The target was PhoP, the alkaline phosphatase synthesis transcriptional regulatory protein of Bacillota, possibly as a single domain. Its modelled binding site combined several loops with helical surfaces and one strand residue, and the binder was an antibody Fv. All structures and binding outcomes described here were computed, not measured.

Target sequence: MIESVLAALKTGRNIYCDEKNINPLKMHYGDIVILLATRELFRKQKKIDLSFTEFEILHLLMRSPGRVFSKEQIYDIIWNEPYSGDYNVVMRHICNIREKIEDDPRHPVYIQTVRGVGYRFNGNLGSE

Starting binder: VH: EVKLVESGEGLVKPGGSLKLSCAASGFNFGDHEMSWVRQTPEKRLDWVAYISEDGSQKYYADTVKGRFTISRDNARNTLYLQMSSLKSEDTAMYYCTRDKILSLGLLHSVWGTGTTVTVSS VL: DIVMTQSQKFMSTSVGDRVSVTCKASQNVGSYVAWYQQKSGQSPKVVIYSANRRASGVPDRFTGSGSGTDFTLTISNVQSEDLAEYFCHQYFSLPSTFGGGTKLEIK

Here is the predicted structure of the unmutated complex.
């Protein structure tokens, strides 16, 4: 597994079992590589440790680059429970993820805030 | 108060057709992926089909591919399974599920009450 | 297709006991395993996901363990309401597949 991951990083090739998986085994946007089989994240080939929930939120956003998810949508999808009114839990996780994956969390490139609406994964990383 | 209620139960002969519906309430239906999962009389659980939240992606078990079509109407909060060329091995209780994507695959997090399809001569 | 095998179809136990239900995958599925509880006349309900995480509202006496090919659902301090059939489920690759089930009987 790890050796296959490193080989894929070196070639830049996505690894798919297309007809066997809903999501790719490997997703690559900009300098970010996520490996779903092992639940590993790399930035510039350096491993980044995310919590279970941080990984799930990041993956949710990465599945639909450019799509905006509201705090309530993220909560409903990730926690799968009645919302308790604490909006800060989603924002806190987004902040934690940015601290780990952004060069400057105050000017994020990967996870963008759409003011008044929610959060999205940058849809333009592959074209730049 | 998340609820999924299937309907369309029926007794059909081999080669026949049947359409199942699943009425969803208590959540934002259009935000969620859905599946059909069936349970045979022997209690074996078989995943049948998946549809993405906007209907743009659909996947089928090999045993039903070409015979079954999953679809959804988000304006009516309804999931469908159109079944044709039915076989005796399609006899089962059919459940719709609200899915949660966990990285690579699907967890069937919420299950409906089920509706019975019987295929016999 | 990945075959999920639950070798015991029936298990009998008493209230207060500890019981373990096992499941073996025909190939490595990482931690992409769930356990479902189905009580008589009811739909399945997820109790464990990602091999060892409890679903919301599931008592602490339910624990999941394992990775790769060998998985275990353990119920400690078994209660009468735990009478059910338990299914393991891999969601690593399509088609997702279920074990044949283990029916737990409480004396």
């Amino acid at each position: 597994m790890i050796e296959s991951v490193l080989a894929a990083l070196k070639t830049g090739r996505n690894i798919y079992c297309d007809e066997k998986n809903i999501n790719p085994l490997k997703m690559h946007y900009g300098d970010i590589v996520i490996l779903l089989a092992t639940r590993e994240l790399f930035r510039k080939q350096k491993k980044i440790d995310l919590s279970f929930t941080e990984f799930e939120i990041l993956h949710l956003l990465m599945r639909s680059p450019g799509r905006v998810f509201s705090k309530e949508q993220i909560y409903d999808i990730i926690w799968n429970e009645p919302y308790s009114g604490d909006y800060n839990v989603v924002m806190r996780h987004i902040c934690n993820i940015r601290e780990k994956i952004e060069d400057d969390p105050r000017h994020p490139v990967y996870i963008q805030t759409v003011r008044g609406v929610g959060y999205r994964f940058n849809g333009n990383l592959g074209s730049e | 108060e998340v609820k999924l209620v299937e309907s369309g139960e029926g007794l059909v002969k081999p080669g026949g057709s049947l359409k199942l519906s699943c009425a969803a309430s208590g959540f934002n239906f259009g935000d969620h992926e859905m599946s059909w999962v069936r349970q045979t009389p022997e209690k074996r659980l078989d995943w049948v089909a998946y549809i993405s939240e906007d209907g743009s992606q659909k996947y089928y078990a090999d045993t039903v591919k070409g015979r079954f079509t999953i679809s959804r109407d988000n304006a009516r909060n309804t999931l469908y399974l159109q079944m044709s060329s039915l076989k005796s091995e399609d006899t089962a209780m059919y459940y719709c599920t609200r899915d949660k994507i966990l990285s690579l695959g699907l967890l069937h997090s919420v299950w409906g009450t089920g509706t019975t399809v019987t295929v016999s001569s | 297709d990945i075959v999920m095998t639950q070798s015991q179809k029936f298990m009998s136990t008493s209230v207060g006991d500890r019981v373990s239900v096992t499941c073996k995958a025909s190939q490595n599925v990482g931690s992409y395993v769930a356990w479902y509880q189905q009580k008589s006349g009811q739909s399945p309900k997820v109790v464990i996901y990602s091999a060892n995480r409890r679903a919301s509202g599931v008592p602490d006496r339910f624990t999941g363990s394992g990775s790769g090919t060998d998985f275990t659902l353990t119920i400690s301090n078994v209660q009468s309401e735990d009478l059910a059939e338990y299914f393991c489920h891999q969601y690593f690759s399509l088609p997702s597949t279920f074990g044949g089930g283990t029916k737990l009987e409480i004396k």

Residues are numbered sequentially along each chain, not by an antibody convention. At the start, heavy CDR-H3 reached target N21, L25, L36, R39 and N80, while CDR-H1 lay against the helix carrying target Q73, D76 and I77. The light chain met target K20 to I22, A37 and F52. Each candidate was made from the running best and compared with it.

With heavy K100R and light G30Y, predicted binding improved. The arginine kept the lysine's hydrogen bond to the backbone of target I78 but rested against N80 instead of I78. The tyrosine covered target A37 and T38, where glycine had made no steady contact. This added surface may have offset the loss of two links, heavy D31 to target R67 and heavy H32 to target D76, although neither replacement could be credited alone. Both were carried forward.

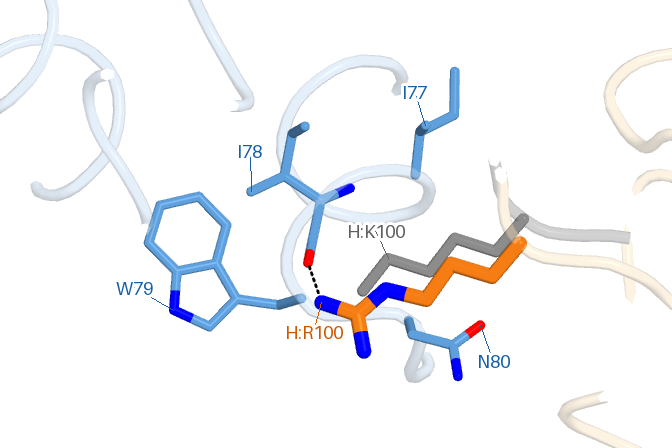
Heavy K100R beside target I77, I78, W79 and N80, with the old side chain gray, the new one orange and the target's residues blue. The close-ups each come from a single predicted structure, whose polar contacts are dashed; the discussion ignores those that don't recur across predictions.

Per the model, binding after heavy L106F moved upward. Both leucine and phenylalanine lay against target I22, so the gain presumably came from a broader hydrophobic face meeting the same partner. The replacement was kept.

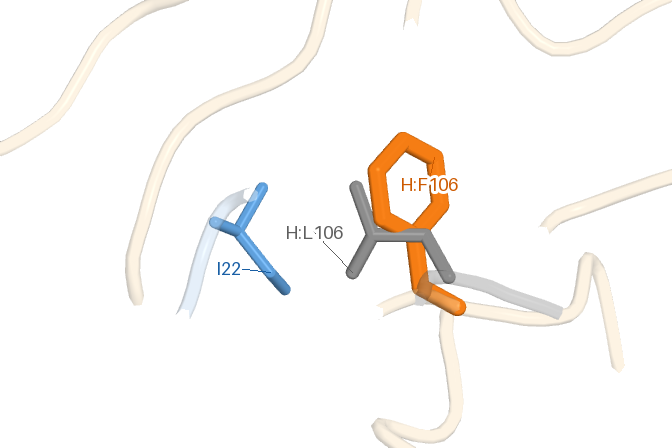
Heavy L106F beside target I22.

The heavy H32F change seemed to help predicted binding. The histidine had only grazed target D76 and I77, whereas phenylalanine settled against both. A larger, nonpolar ring probably suited the exposed isoleucine better, and it joined the running best.

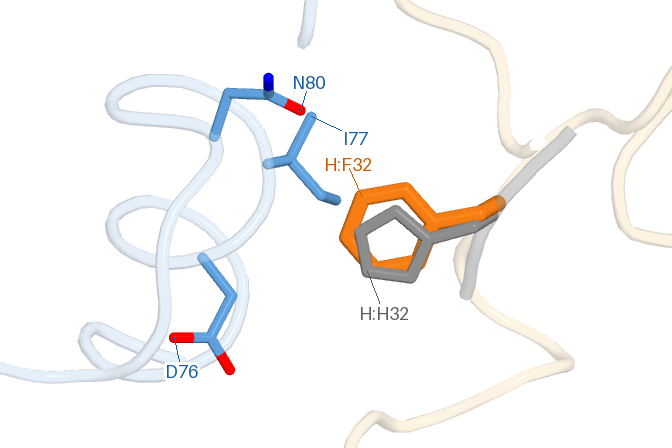
Heavy H32F beside target D76, I77 and N80.

When heavy I101T, L102F and S103G were made together, computed binding went down. Threonine retained target R63 but lost I22, and phenylalanine touched target F52 and E56 just as leucine had. Glycine preserved the backbone hydrogen bond to target N23 but gave up the serine's bond to R39 and its contact with L36. Heavy R100 shifted from target N80 toward I77 and I78. The two smaller side chains plausibly accounted for the decline, though neither was isolated, and the candidate was dropped.

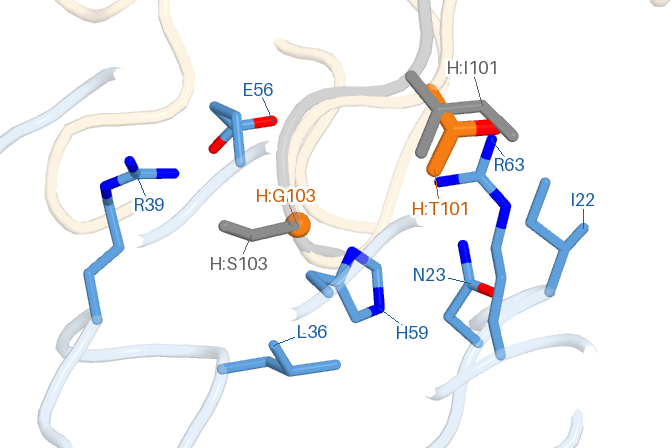
Heavy S103G and I101T with target I22, N23, L36, R39, E56, H59 and R63.

Predicted engagement of the target by the light S93N variant persisted essentially unchanged. Serine had brushed target K20 and N21, and asparagine leaned more fully on K20. That contact formed no hydrogen bond and apparently added little, so serine stayed.

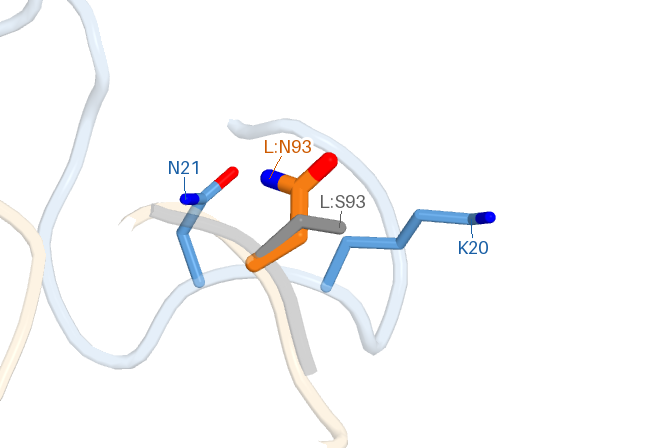
Light S93N beside target K20 and N21.

Once light F92L was present, the binder's modelled hold on the target loosened. The backbone hydrogen bond to target N21 survived, but leucine lost the ring's contact with A37. Covering so small a side chain may have required the reach of phenylalanine, which was retained.

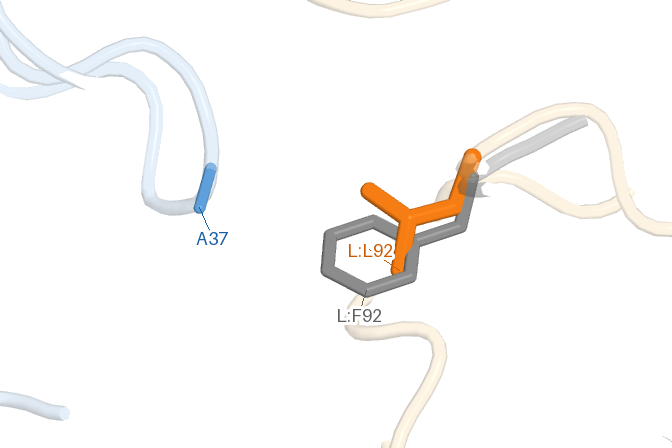
Light F92L beside target A37.

With heavy D31G, predicted binding weakened. The aspartate had lain against target Q73 and hydrogen-bonded to it, while glycine made only a glancing contact with I77. Removing the carboxylate likely deprived the glutamine of a good polar partner, and the replacement was discarded.

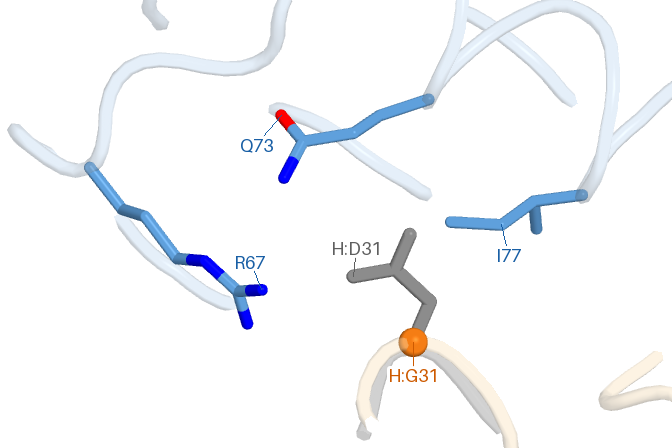
Heavy D31G with target R67, Q73 and I77.

After heavy E53Y, heavy Y59F and light Y32H, modelled binding moved upward. At heavy 53, a salt bridge to target R67 gave way to a ring lying against that arginine, a pairing that can offer cation–π attraction. Heavy 59 stayed on target I22 without its hydroxyl. Light 32 remained on target A37 but lost its hydrogen bond to the L36 backbone, and light Y30 additionally reached target M1. The set thus prevailed despite surrendering two polar links, with no way to apportion the credit. All three replacements entered the running best.

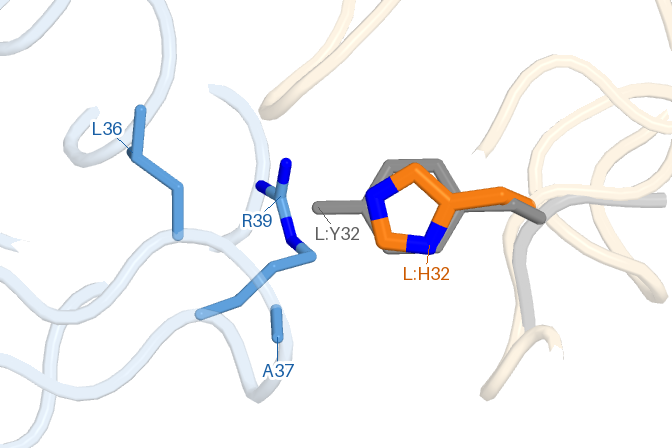
Light Y32H with target L36, A37 and R39.

The light S50N change seemed to do nothing appreciable to predicted binding. Both small polar residues touched target F52, whose ring offered little to an amide. Light F92 regained a contact with target A37 that had lapsed in the running best, but without evident benefit, and serine was kept.

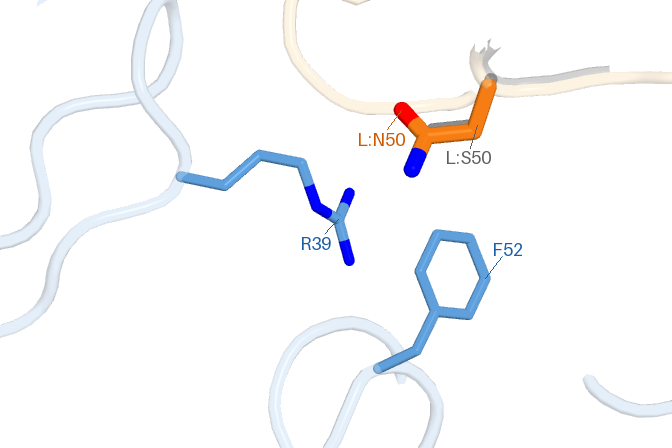
Light S50N with target R39 and F52.

When heavy F32Y and S103M were introduced, computed binding fell sharply, and the binder adopted a different pose. Tyrosine met target Q73 and I77 instead of D76 and I77. Methionine still touched target L36, but the hydrogen bonds to N23 and R39 were gone. A long nonpolar side chain may have fitted poorly where serine had served as a polar anchor, although the tyrosine could also have contributed. Neither was adopted.

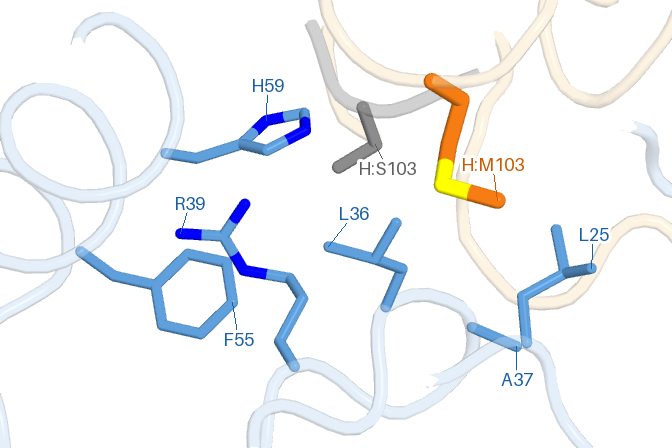
Heavy S103M with target L25, L36, A37, R39, F55 and H59.

Predicted engagement by the variant carrying heavy F59Y, heavy I101T and light R53I waned. The restored tyrosine still touched target I22, and the light-chain isoleucine took over the arginine's contact with target F52. Threonine again kept target R63 and lost I22. This repetition suggested that heavy 101 needed hydrophobic reach, although threonine was never tested alone. The running best stood.

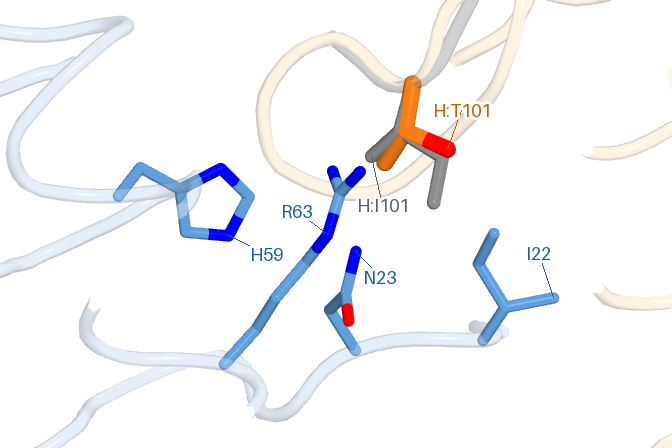
Heavy I101T with target I22, N23, H59 and R63.

With light L94F in place, the modelled hold on the target loosened. Phenylalanine preserved the leucine's backbone hydrogen bond and side-chain contact with target K20, and it also reached I22. Heavy F59 and I101, however, both lost I22, suggesting that the ring displaced established partners. The replacement was set aside.

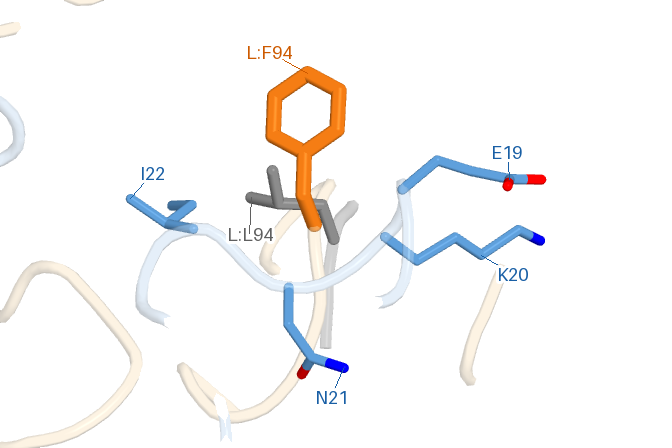
Light L94F beside target E19, K20, N21 and I22.

With light L94W, predicted binding weakened. Tryptophan touched target I22 but abandoned both links to K20. Heavy F59 lost target I22, heavy D31 lost the salt bridge to target R67 that it had by then recovered, and light Y30 lost target M1. Both aromatic residues tried here appeared to crowd the neighbourhood of I22, so leucine remained.

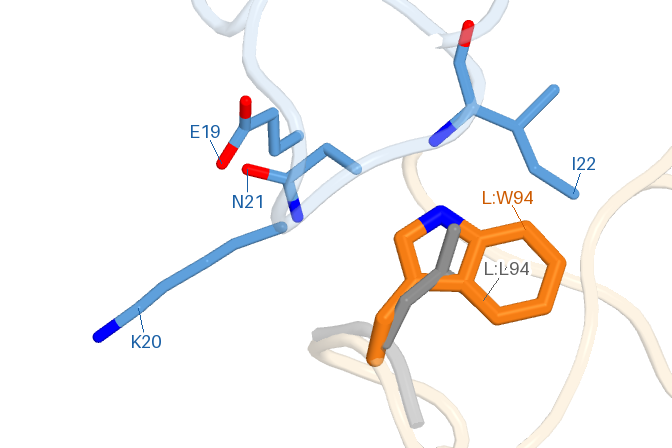
Light L94W beside target E19, K20, N21 and I22.

Per the model, binding after heavy H108K moved downward. Neither residue touched the target steadily. Elsewhere, polar links formed from heavy E33 to target R63, heavy S103 to target H59 and light H32 to target A37. Meanwhile, heavy I101 lost target I22, heavy L104 lost target N21 and light Y30 lost target M1. These mixed shifts did not clearly explain the result, which may have reflected an indirect effect on CDR-H3 shape. Histidine was retained.

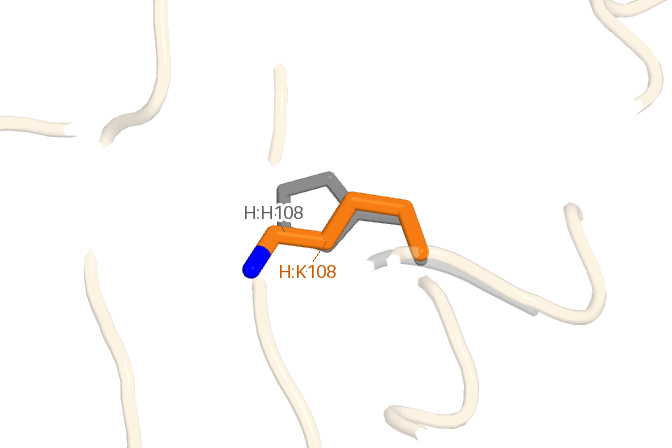
Heavy H108K, with no target residue close enough to be drawn.

The best design overall carried heavy H32F, E53Y, Y59F, K100R and L106F with light G30Y and Y32H. Its predicted binding was far better than that of the starting binder, and its interface was modelled with confidence.

Final binder: VH: EVKLVESGEGLVKPGGSLKLSCAASGFNFGDFEMSWVRQTPEKRLDWVAYISYDGSQKFYADTVKGRFTISRDNARNTLYLQMSSLKSEDTAMYYCTRDRILSLGFLHSVWGTGTTVTVSS VL: DIVMTQSQKFMSTSVGDRVSVTCKASQNVYSHVAWYQQKSGQSPKVVIYSANRRASGVPDRFTGSGSGTDFTLTISNVQSEDLAEYFCHQYFSLPSTFGGGTKLEIK

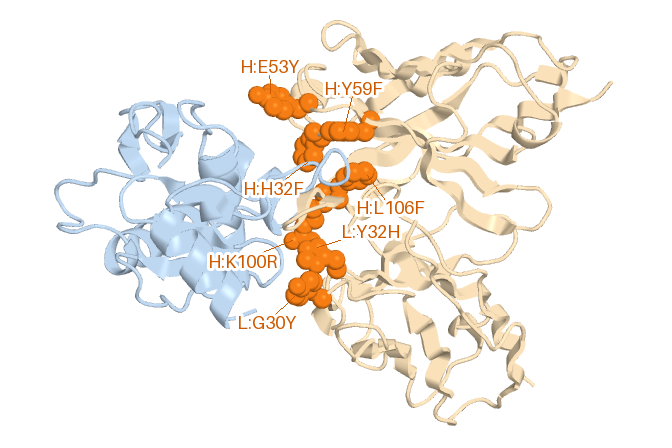
The whole final complex, with the target pale blue, the binder pale orange and side chains that differ from the start shown as orange spheres.

Taken together, the predictions favored hydrophobic cover of target I22 by heavy Y50, F59, I101 and F106, with the case for phenylalanine clearest at 106. They also favored phenylalanine at heavy 32 against target I77 and at light 92 near target A37. Among the polar contacts, they supported an aspartate at heavy 31 facing target Q73 and, less directly, a small hydrogen-bonding serine at heavy 103 facing target N23 and R39. Heavy R100, heavy Y53, light Y30 and light H32 were supported only as members of groups.

The predictions argued against large rings at light 94, where leucine held target K20, and against lysine at heavy 108. More tentatively, they disfavored threonine at heavy 101 and glycine or methionine at heavy 103. Exchanging serine for asparagine at light 50 or 93 offered no advantage. Overall, the preferred binder covered the target's exposed hydrophobic residues without crowding them and kept its polar anchors to Q73, N23 and R39.